Client: What surface does this antibody Fv cover on its target, the DUF1425 domain-containing protein from Opitutae?

The target sequence, possibly one domain of the protein: MKPNLWLILLASAALAGCATPFRAPEDVSHIKLDTADSRLVRVEKVWLEGKQGHLAVRGYVLKRLNNDDTSGTHLDVTLFDADGRVLRSTVEHFEPRRIPPRFRRPHSASYRVMLDPLPVGTVRIEVRAHEGHHF

The starting heavy and light chains: VH: QVQLVQSGAEVKKPGASVKVSCKASGYTDTYRAIHWVRQAPGQGLEWMGYIVPSNGYTKYNEKFKGKATMTSDTSASTAYMELSSLRSDDTAVYYCARASPSSGGYFAYWGQGTTVTVSS VL: DIVMTQSPSTLSASVGDRVTITCKASQSINNELAWYQQKPGKAPKLLISDASSLQSGVPSRFSGSGSGTEFTLTISSLQPDDFATYFCQQYYGGDRTFGQGTKLEIK

Computed backbone of the complex, before any changes:
């Protein structure tokens, strides 16, 4: 069962006429969300959240192996246009950085990445877990 | 190797509509747009817009809003462009095109073109 | 909309000549410009991307230069196979726009 990308709030702004254009459901409902795991971490869930004029990508990550230390793992959040050009790429982190063993609660970590301003032409967002440096 | 194969030539009367197809062969990258480009007889190239097959997102050149409707069928690896309320000045060759997988903005791959002739 | 203006509209030249086609943008497009060759009855063929990057399989007599608002395509020694119409295209904006084309006629 695929999660619905339904959590986009239409702002009932007290200040009429100052609505942000990217808050409309059609502005973001077309965005494809993709994930990629690392050796140490699984990117389990991803969704878009709009709240009070702010757009974020959110989700959860799970530790793949109980004994591994995840404190060196980060998330690469990359936004692409319709031709596959990179519009933005940022290094982000989940909390807690050290994901506890599965027998403890919580056994996961979460992330929330602010996307404002969303680059014009964004059609896909990838959340990729990664250990190490990139180029 | 990416190939774009378009439907055959069409002859239409004014007021009719026409639907041109563009089939991508091989593996389908549904995250990358298929663009449409018009060329009237003896004239230059005009970008009409694109569709992203994976989610149906479209962007139109303002000139062609209301004239062109772009759709896709991802199971058939095919994009479509429909032209409505045809006029004689809609007579043109219509191309589909795609950017290369490693870069975007410009078109590395082109369909063979579909000639649409609108005559009384 | 970013308007691309090519000059000349028609260019006559002999085999062996050095020819230059100019494309001017209505605003800065950095280096986000491509050149295409189109022969009668055929789809355009990509020659150059990013103003100066020659595509694989394109003869080295073709070169591109420029940035900002003014760009050139140069053929250093014209060959019979180079008879065609040439188009520039910008991809800096969200909309793509083409120059009106330059028809290269070989004397």

Consultant: It covers a patch of loops and adjoining strands. One target loop runs from Asp81 through Ala82, Asp83 and Gly84 to Arg85, and nearby lie His30, Lys32, Val123 and Arg124. Numbering is sequential along each chain and follows no antibody scheme. Every structure and binding outcome here is computed, with no measurement behind it.

Client: The first round changes light Tyr91 to Gly. Is binding predicted to be stronger or weaker?

Consultant: Stronger, so this variant becomes the template, the best design so far and the basis for further mutations. This CDR-L3 position hydrogen-bonds to target Arg85 through its backbone, which glycine also does. Heavy Ala99 and Gly105 lose their contacts with target Asp83, so the contacts don't explain the gain.

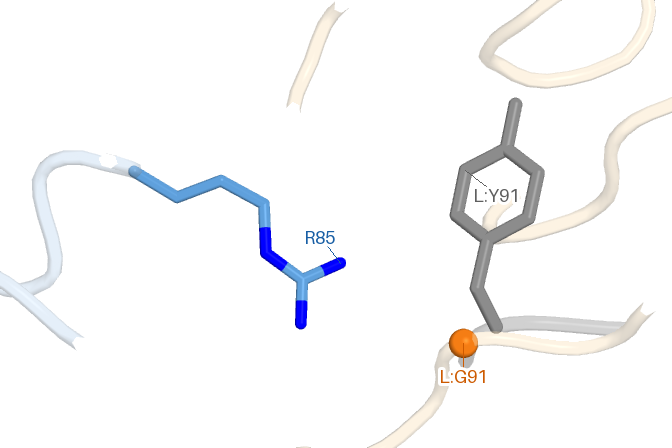
Light Tyr91 to Gly beside target Arg85, with the old side chain gray, the new orange and target residues blue. These views use one predicted model apiece and draw its polar contacts as dashes; only those that persist from model to model count as bonds in the text.

Client: If light Gly94 to Thr were the only difference from the template, would binding remain the same?

Consultant: No, it is predicted to increase, and the mutation is kept. The glycine grazes target Arg85, whereas threonine brushes target Val120 and Gly121. Light Gly93 gains a backbone hydrogen bond to target Arg85, and light Arg96 a salt bridge with target Asp81. The less flexible threonine may help by positioning its CDR-L3 neighbors.

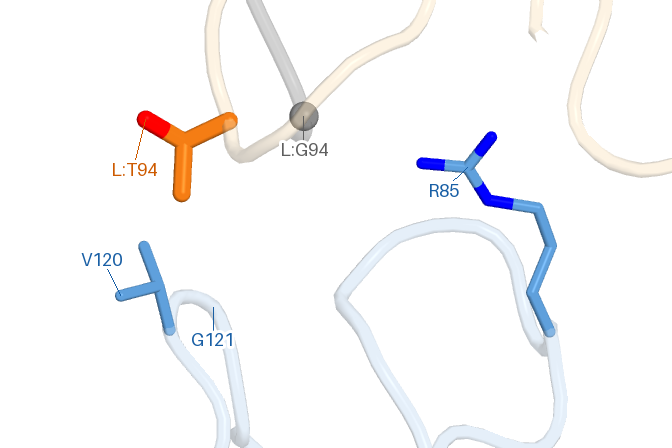
Light Gly94 to Thr, with target Arg85, Val120 and Gly121.

Client: Does heavy Tyr50 to Glu strengthen the hold on the target?

Consultant: No, predicted binding gets far weaker, and Tyr50 stays. This CDR-H2 ring rests against target Ala82, while the glutamate variant cannot be placed reliably. A charged carboxylate is probably a poor substitute for a ring beside alanine's methyl group.

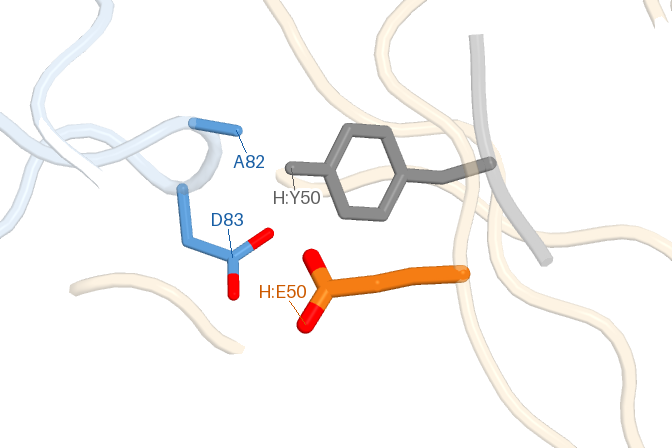
Heavy Tyr50 to Glu, with target Ala82 and Asp83.

Client: Assess whether heavy Ala33 to Gly, together with light Glu32 to Tyr, damages binding.

Consultant: It does; modelled binding suffers, and neither is kept. Heavy Gly33 retains the backbone hydrogen bond with target Ala82 but loses alanine's packing there. Light Tyr32 only skims target Arg85, where glutamate makes a salt bridge, and light Gly93 loses its bond to that arginine. Either mutation could be responsible.

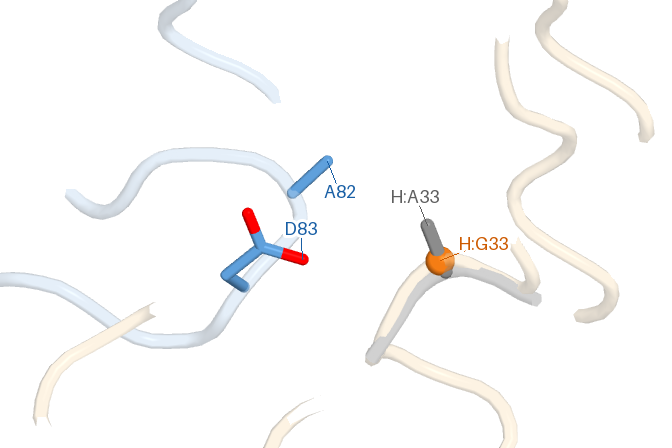
Heavy Ala33 to Gly, with target Ala82 and Asp83.

Client: What is the expected outcome of heavy Val52 to Trp with heavy Ser54 to Gly?

Consultant: Likely improved binding, and both join the template. Valine hardly reaches target Ala82, but tryptophan lies against target Lys32, Ala82, Val123 and Arg124. Heavy position 54 touches target Lys32 only lightly either way, and heavy Tyr31 stops packing against that lysine. The broad ring plausibly helps by covering nonpolar side chains and the hydrocarbon stems of basic ones, though this round cannot separate the two mutations.

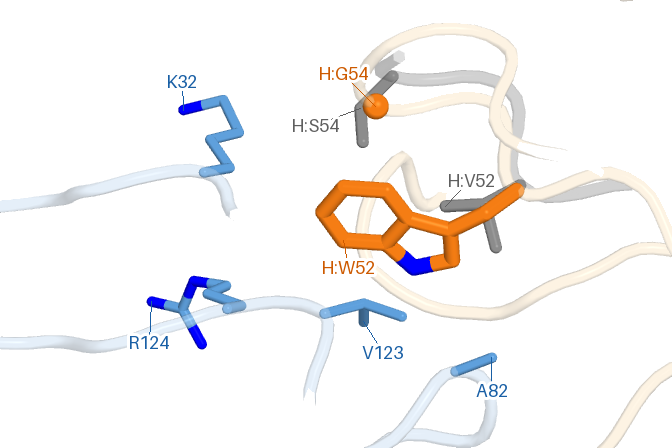
Heavy Val52 to Trp and Ser54 to Gly, with target Lys32, Ala82, Val123 and Arg124.

Client: Pick the word for binding with heavy Gly104 to Gln: stronger or weaker?

Consultant: Weaker, by prediction, so the template stands. This CDR-H3 glycine just grazes target Arg85. Glutamine packs against target Gly84 and Arg85 and hydrogen-bonds to the Gly84 backbone. Heavy Ala99 regains packing against target Asp83, while light Gly93 loses its bond to Arg85. The added contacts don't account for a decline; perhaps the loop needs glycine's backbone freedom.

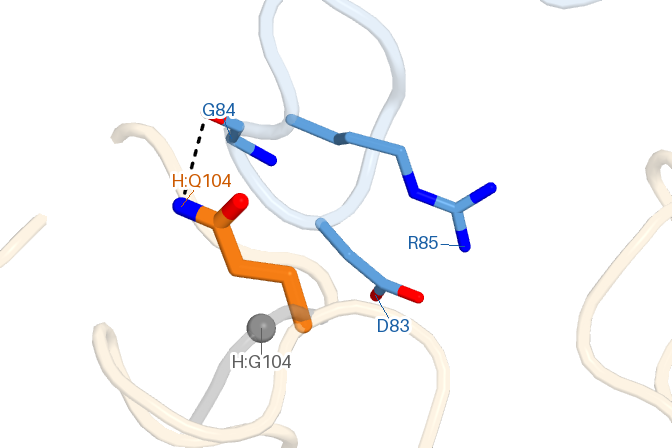
Heavy Gly104 to Gln, with target Asp83, Gly84 and Arg85.

Client: With heavy Asn55 to Val as the only difference, would binding remain the same?

Consultant: Yes, it is expected to stay about the same, and the template keeps Asn55. Asparagine hydrogen-bonds to the backbone of target His30, and valine packs against that residue instead. The two kinds of contact seem roughly interchangeable at this CDR-H2 position.

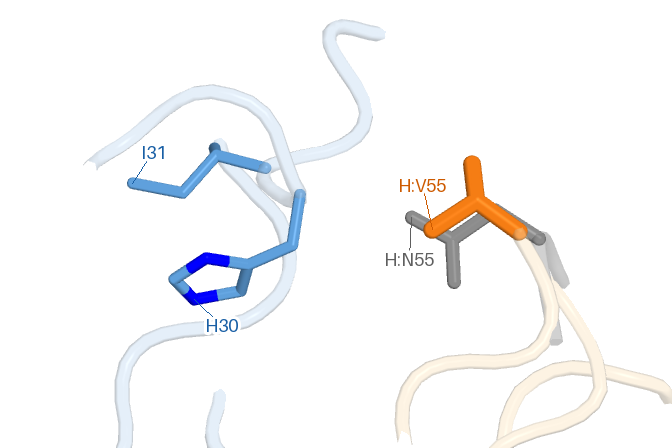
Heavy Asn55 to Val, with target His30 and Ile31.

Client: Does heavy Tyr31 to Gly, paired with heavy Ala99 to Arg, strengthen binding?

Consultant: No, computed binding gets far weaker, and both are dropped. In the template, heavy Tyr31 hydrogen-bonds to target Asp34 and leans on target Arg124, while heavy Ala99 lightly touches target Asp83. No trustworthy bound arrangement emerges for the variant. Losing the ring, crowding Asp83 with a long arginine despite its complementary charge, or both could be the cause.

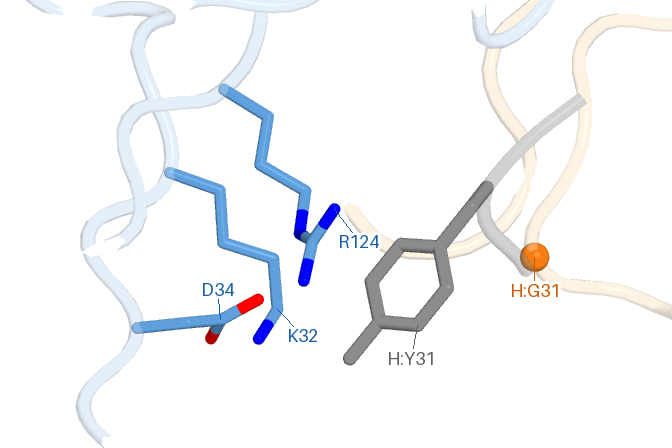
Heavy Tyr31 to Gly, laid onto the template's pose, with target Lys32, Asp34 and Arg124.

Client: Does heavy Ala33 to Trp damage binding?

Consultant: It does; predicted binding suffers greatly, so Ala33 stays. This CDR-H1 alanine sits against target Ala82, with their backbones hydrogen-bonded. The variant's placement is uncertain, but such a close approach probably leaves no room for tryptophan.

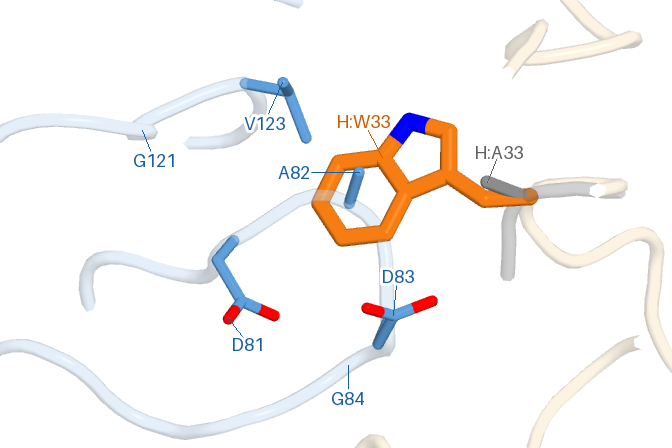
Heavy Ala33 to Trp, laid onto the template's pose, with target Asp81 through Gly84, Gly121 and Val123.

Client: Report the expected outcome of heavy Gly104 to Ser with heavy Gly105 to Glu.

Consultant: Likely severely impaired, and neither carries forward. Both glycines skim target Arg85, and heavy Gly105 also skims target Asp83. The variant has no dependable bound structure. Glutamate might repel Asp83, or either new side chain might distort CDR-H3.

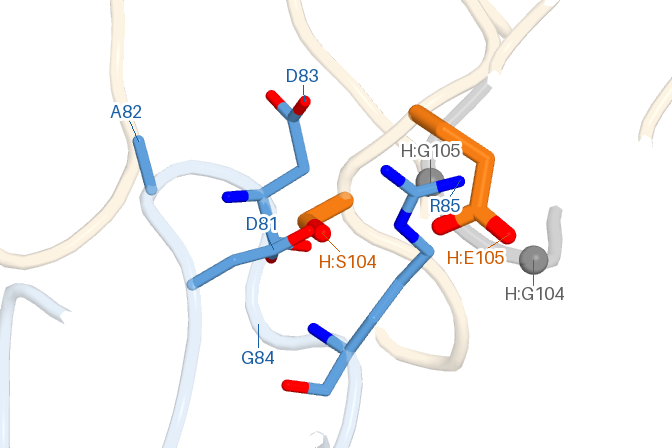
Heavy Gly104 to Ser and Gly105 to Glu, laid onto the template's pose, with target Asp81 through Arg85.

Client: And heavy Gly104 to Thr alone: stronger or weaker?

Consultant: Weaker in the prediction, so glycine stays. Where glycine scarcely meets the target, threonine packs against Asp83 and Arg85 and hydrogen-bonds to Arg85. Heavy Ala99 and Gly105 regain contacts with target Asp83, but heavy Arg32 loses its packing there and light Gly93 its bond to Arg85. As with glutamine, accommodating a side chain may cost more than its contacts repay.

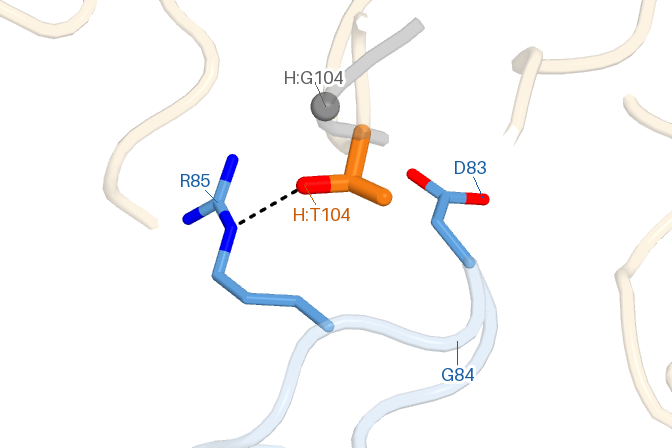
Heavy Gly104 to Thr, with target Asp83, Gly84 and Arg85.

Client: If heavy Tyr31 to Leu and heavy Arg32 to Ser were the only differences, would binding remain the same?

Consultant: No, it is predicted to fall steeply, and the template is unchanged. Heavy Tyr31 engages target Asp34 and Arg124, while heavy Arg32 lies against target Asp83 and hydrogen-bonds to its backbone. The variant's contacts can't be read with confidence, but leucine lacks tyrosine's hydroxyl and serine lacks arginine's reach, so both anchors may be lost.

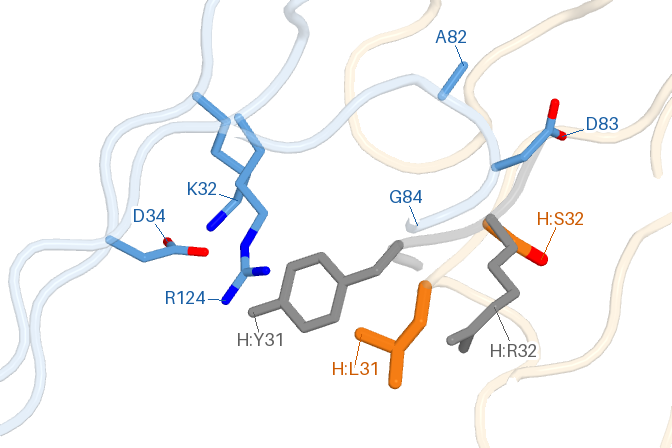
Heavy Tyr31 to Leu and Arg32 to Ser, laid onto the template's pose, with target residues including Asp34, Asp83 and Arg124.

Client: Does heavy Trp52 to Glu tighten the hold?

Consultant: No, modelled binding gets far weaker, and Trp52 remains. Tryptophan spans target Lys32, Ala82, Val123 and Arg124, while the glutamate variant finds no convincing fit. Despite the two basic residues, this patch appears to favor nonpolar coverage over an opposite charge.

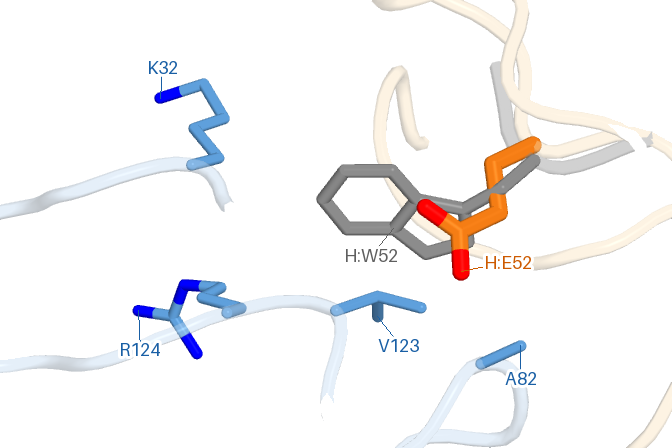
Heavy Trp52 to Glu, laid onto the template's pose, with target Lys32, Ala82, Val123 and Arg124.

Client: Assess whether heavy Tyr31 to Lys with heavy Arg32 to Thr damages binding.

Consultant: It does; predicted binding suffers, and neither is adopted. Lysine still packs against target Arg124, but brings a like charge close to it and loses tyrosine's bond to target Asp34. Threonine still packs against target Asp83, without arginine's bond to its backbone. The blame could lie with either or both.

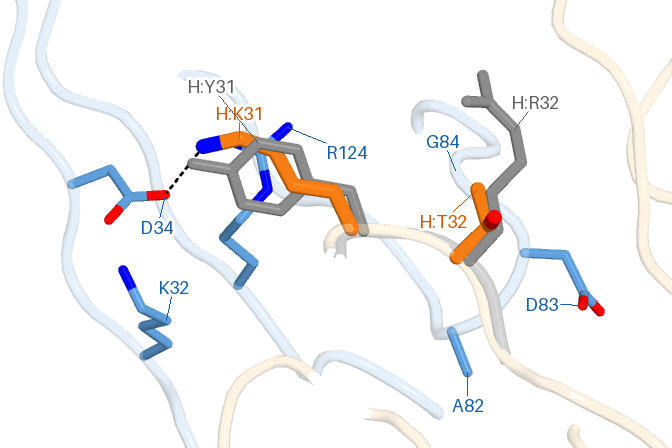
Heavy Tyr31 to Lys and Arg32 to Thr, with target residues including Asp34, Asp83 and Arg124.

Client: What is expected of heavy Tyr50 to Trp?

Consultant: Likely comparable binding, so the template keeps Tyr50. Either ring rests against target Ala82, which, given the glutamate result, suggests that an aromatic face is what counts. Light Gly93 loses its bond to target Arg85 here too, so that loss alone is unlikely to explain the earlier declines.

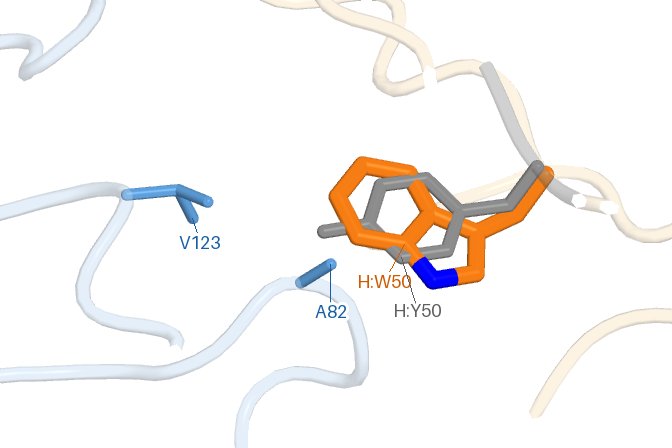
Heavy Tyr50 to Trp, with target Ala82 and Val123.

Client: Which design ranks best overall?

Consultant: The template from round five, with light Tyr91 to Gly, light Gly94 to Thr, heavy Val52 to Trp and heavy Ser54 to Gly. Its predicted binding is far better than the starting design's, with moderate confidence in the modelled interface.

Its sequence: VH: QVQLVQSGAEVKKPGASVKVSCKASGYTDTYRAIHWVRQAPGQGLEWMGYIWPGNGYTKYNEKFKGKATMTSDTSASTAYMELSSLRSDDTAVYYCARASPSSGGYFAYWGQGTTVTVSS VL: DIVMTQSPSTLSASVGDRVTITCKASQSINNELAWYQQKPGKAPKLLISDASSLQSGVPSRFSGSGSGTEFTLTISSLQPDDFATYFCQQGYGTDRTFGQGTKLEIK

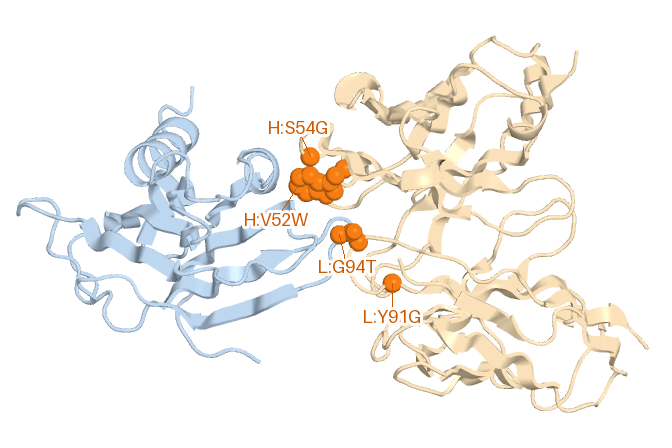
The whole final complex, with the target pale blue, the binder pale orange and side chains that differ from the start as orange spheres.

Client: So what does this target want from a binder?

Consultant: The predictions favor polar partners around the target's loop from Asp81 to Arg85. Light Arg96 forms salt bridges with Asp81 and Asp83, heavy Arg32 and His35 hydrogen-bond to Asp83, and light Glu32 pairs with Arg85, supported by the CDR-L3 backbone. None of those side chains is tested alone. In CDR-L3, glycine is favored at 91 and threonine at 94.

On the heavy chain, the predictions favor aromatic cover: Tyr or Trp at 50 against target Ala82, Trp at 52 across the adjoining strands, and probably Tyr at 31 beside target Asp34 and Arg124. Heavy Tyr57, never varied, covers target His30 and Val123, and heavy 55 accepts Asn or Val. Small residues suit the close approaches, with Ala at heavy 33 and Gly at heavy 104.

They argue against glutamate at heavy 50 or 52, bulk at heavy 33, replacing heavy Tyr31 and Arg32 together, and adding a side chain at heavy 104, even one that makes new contacts.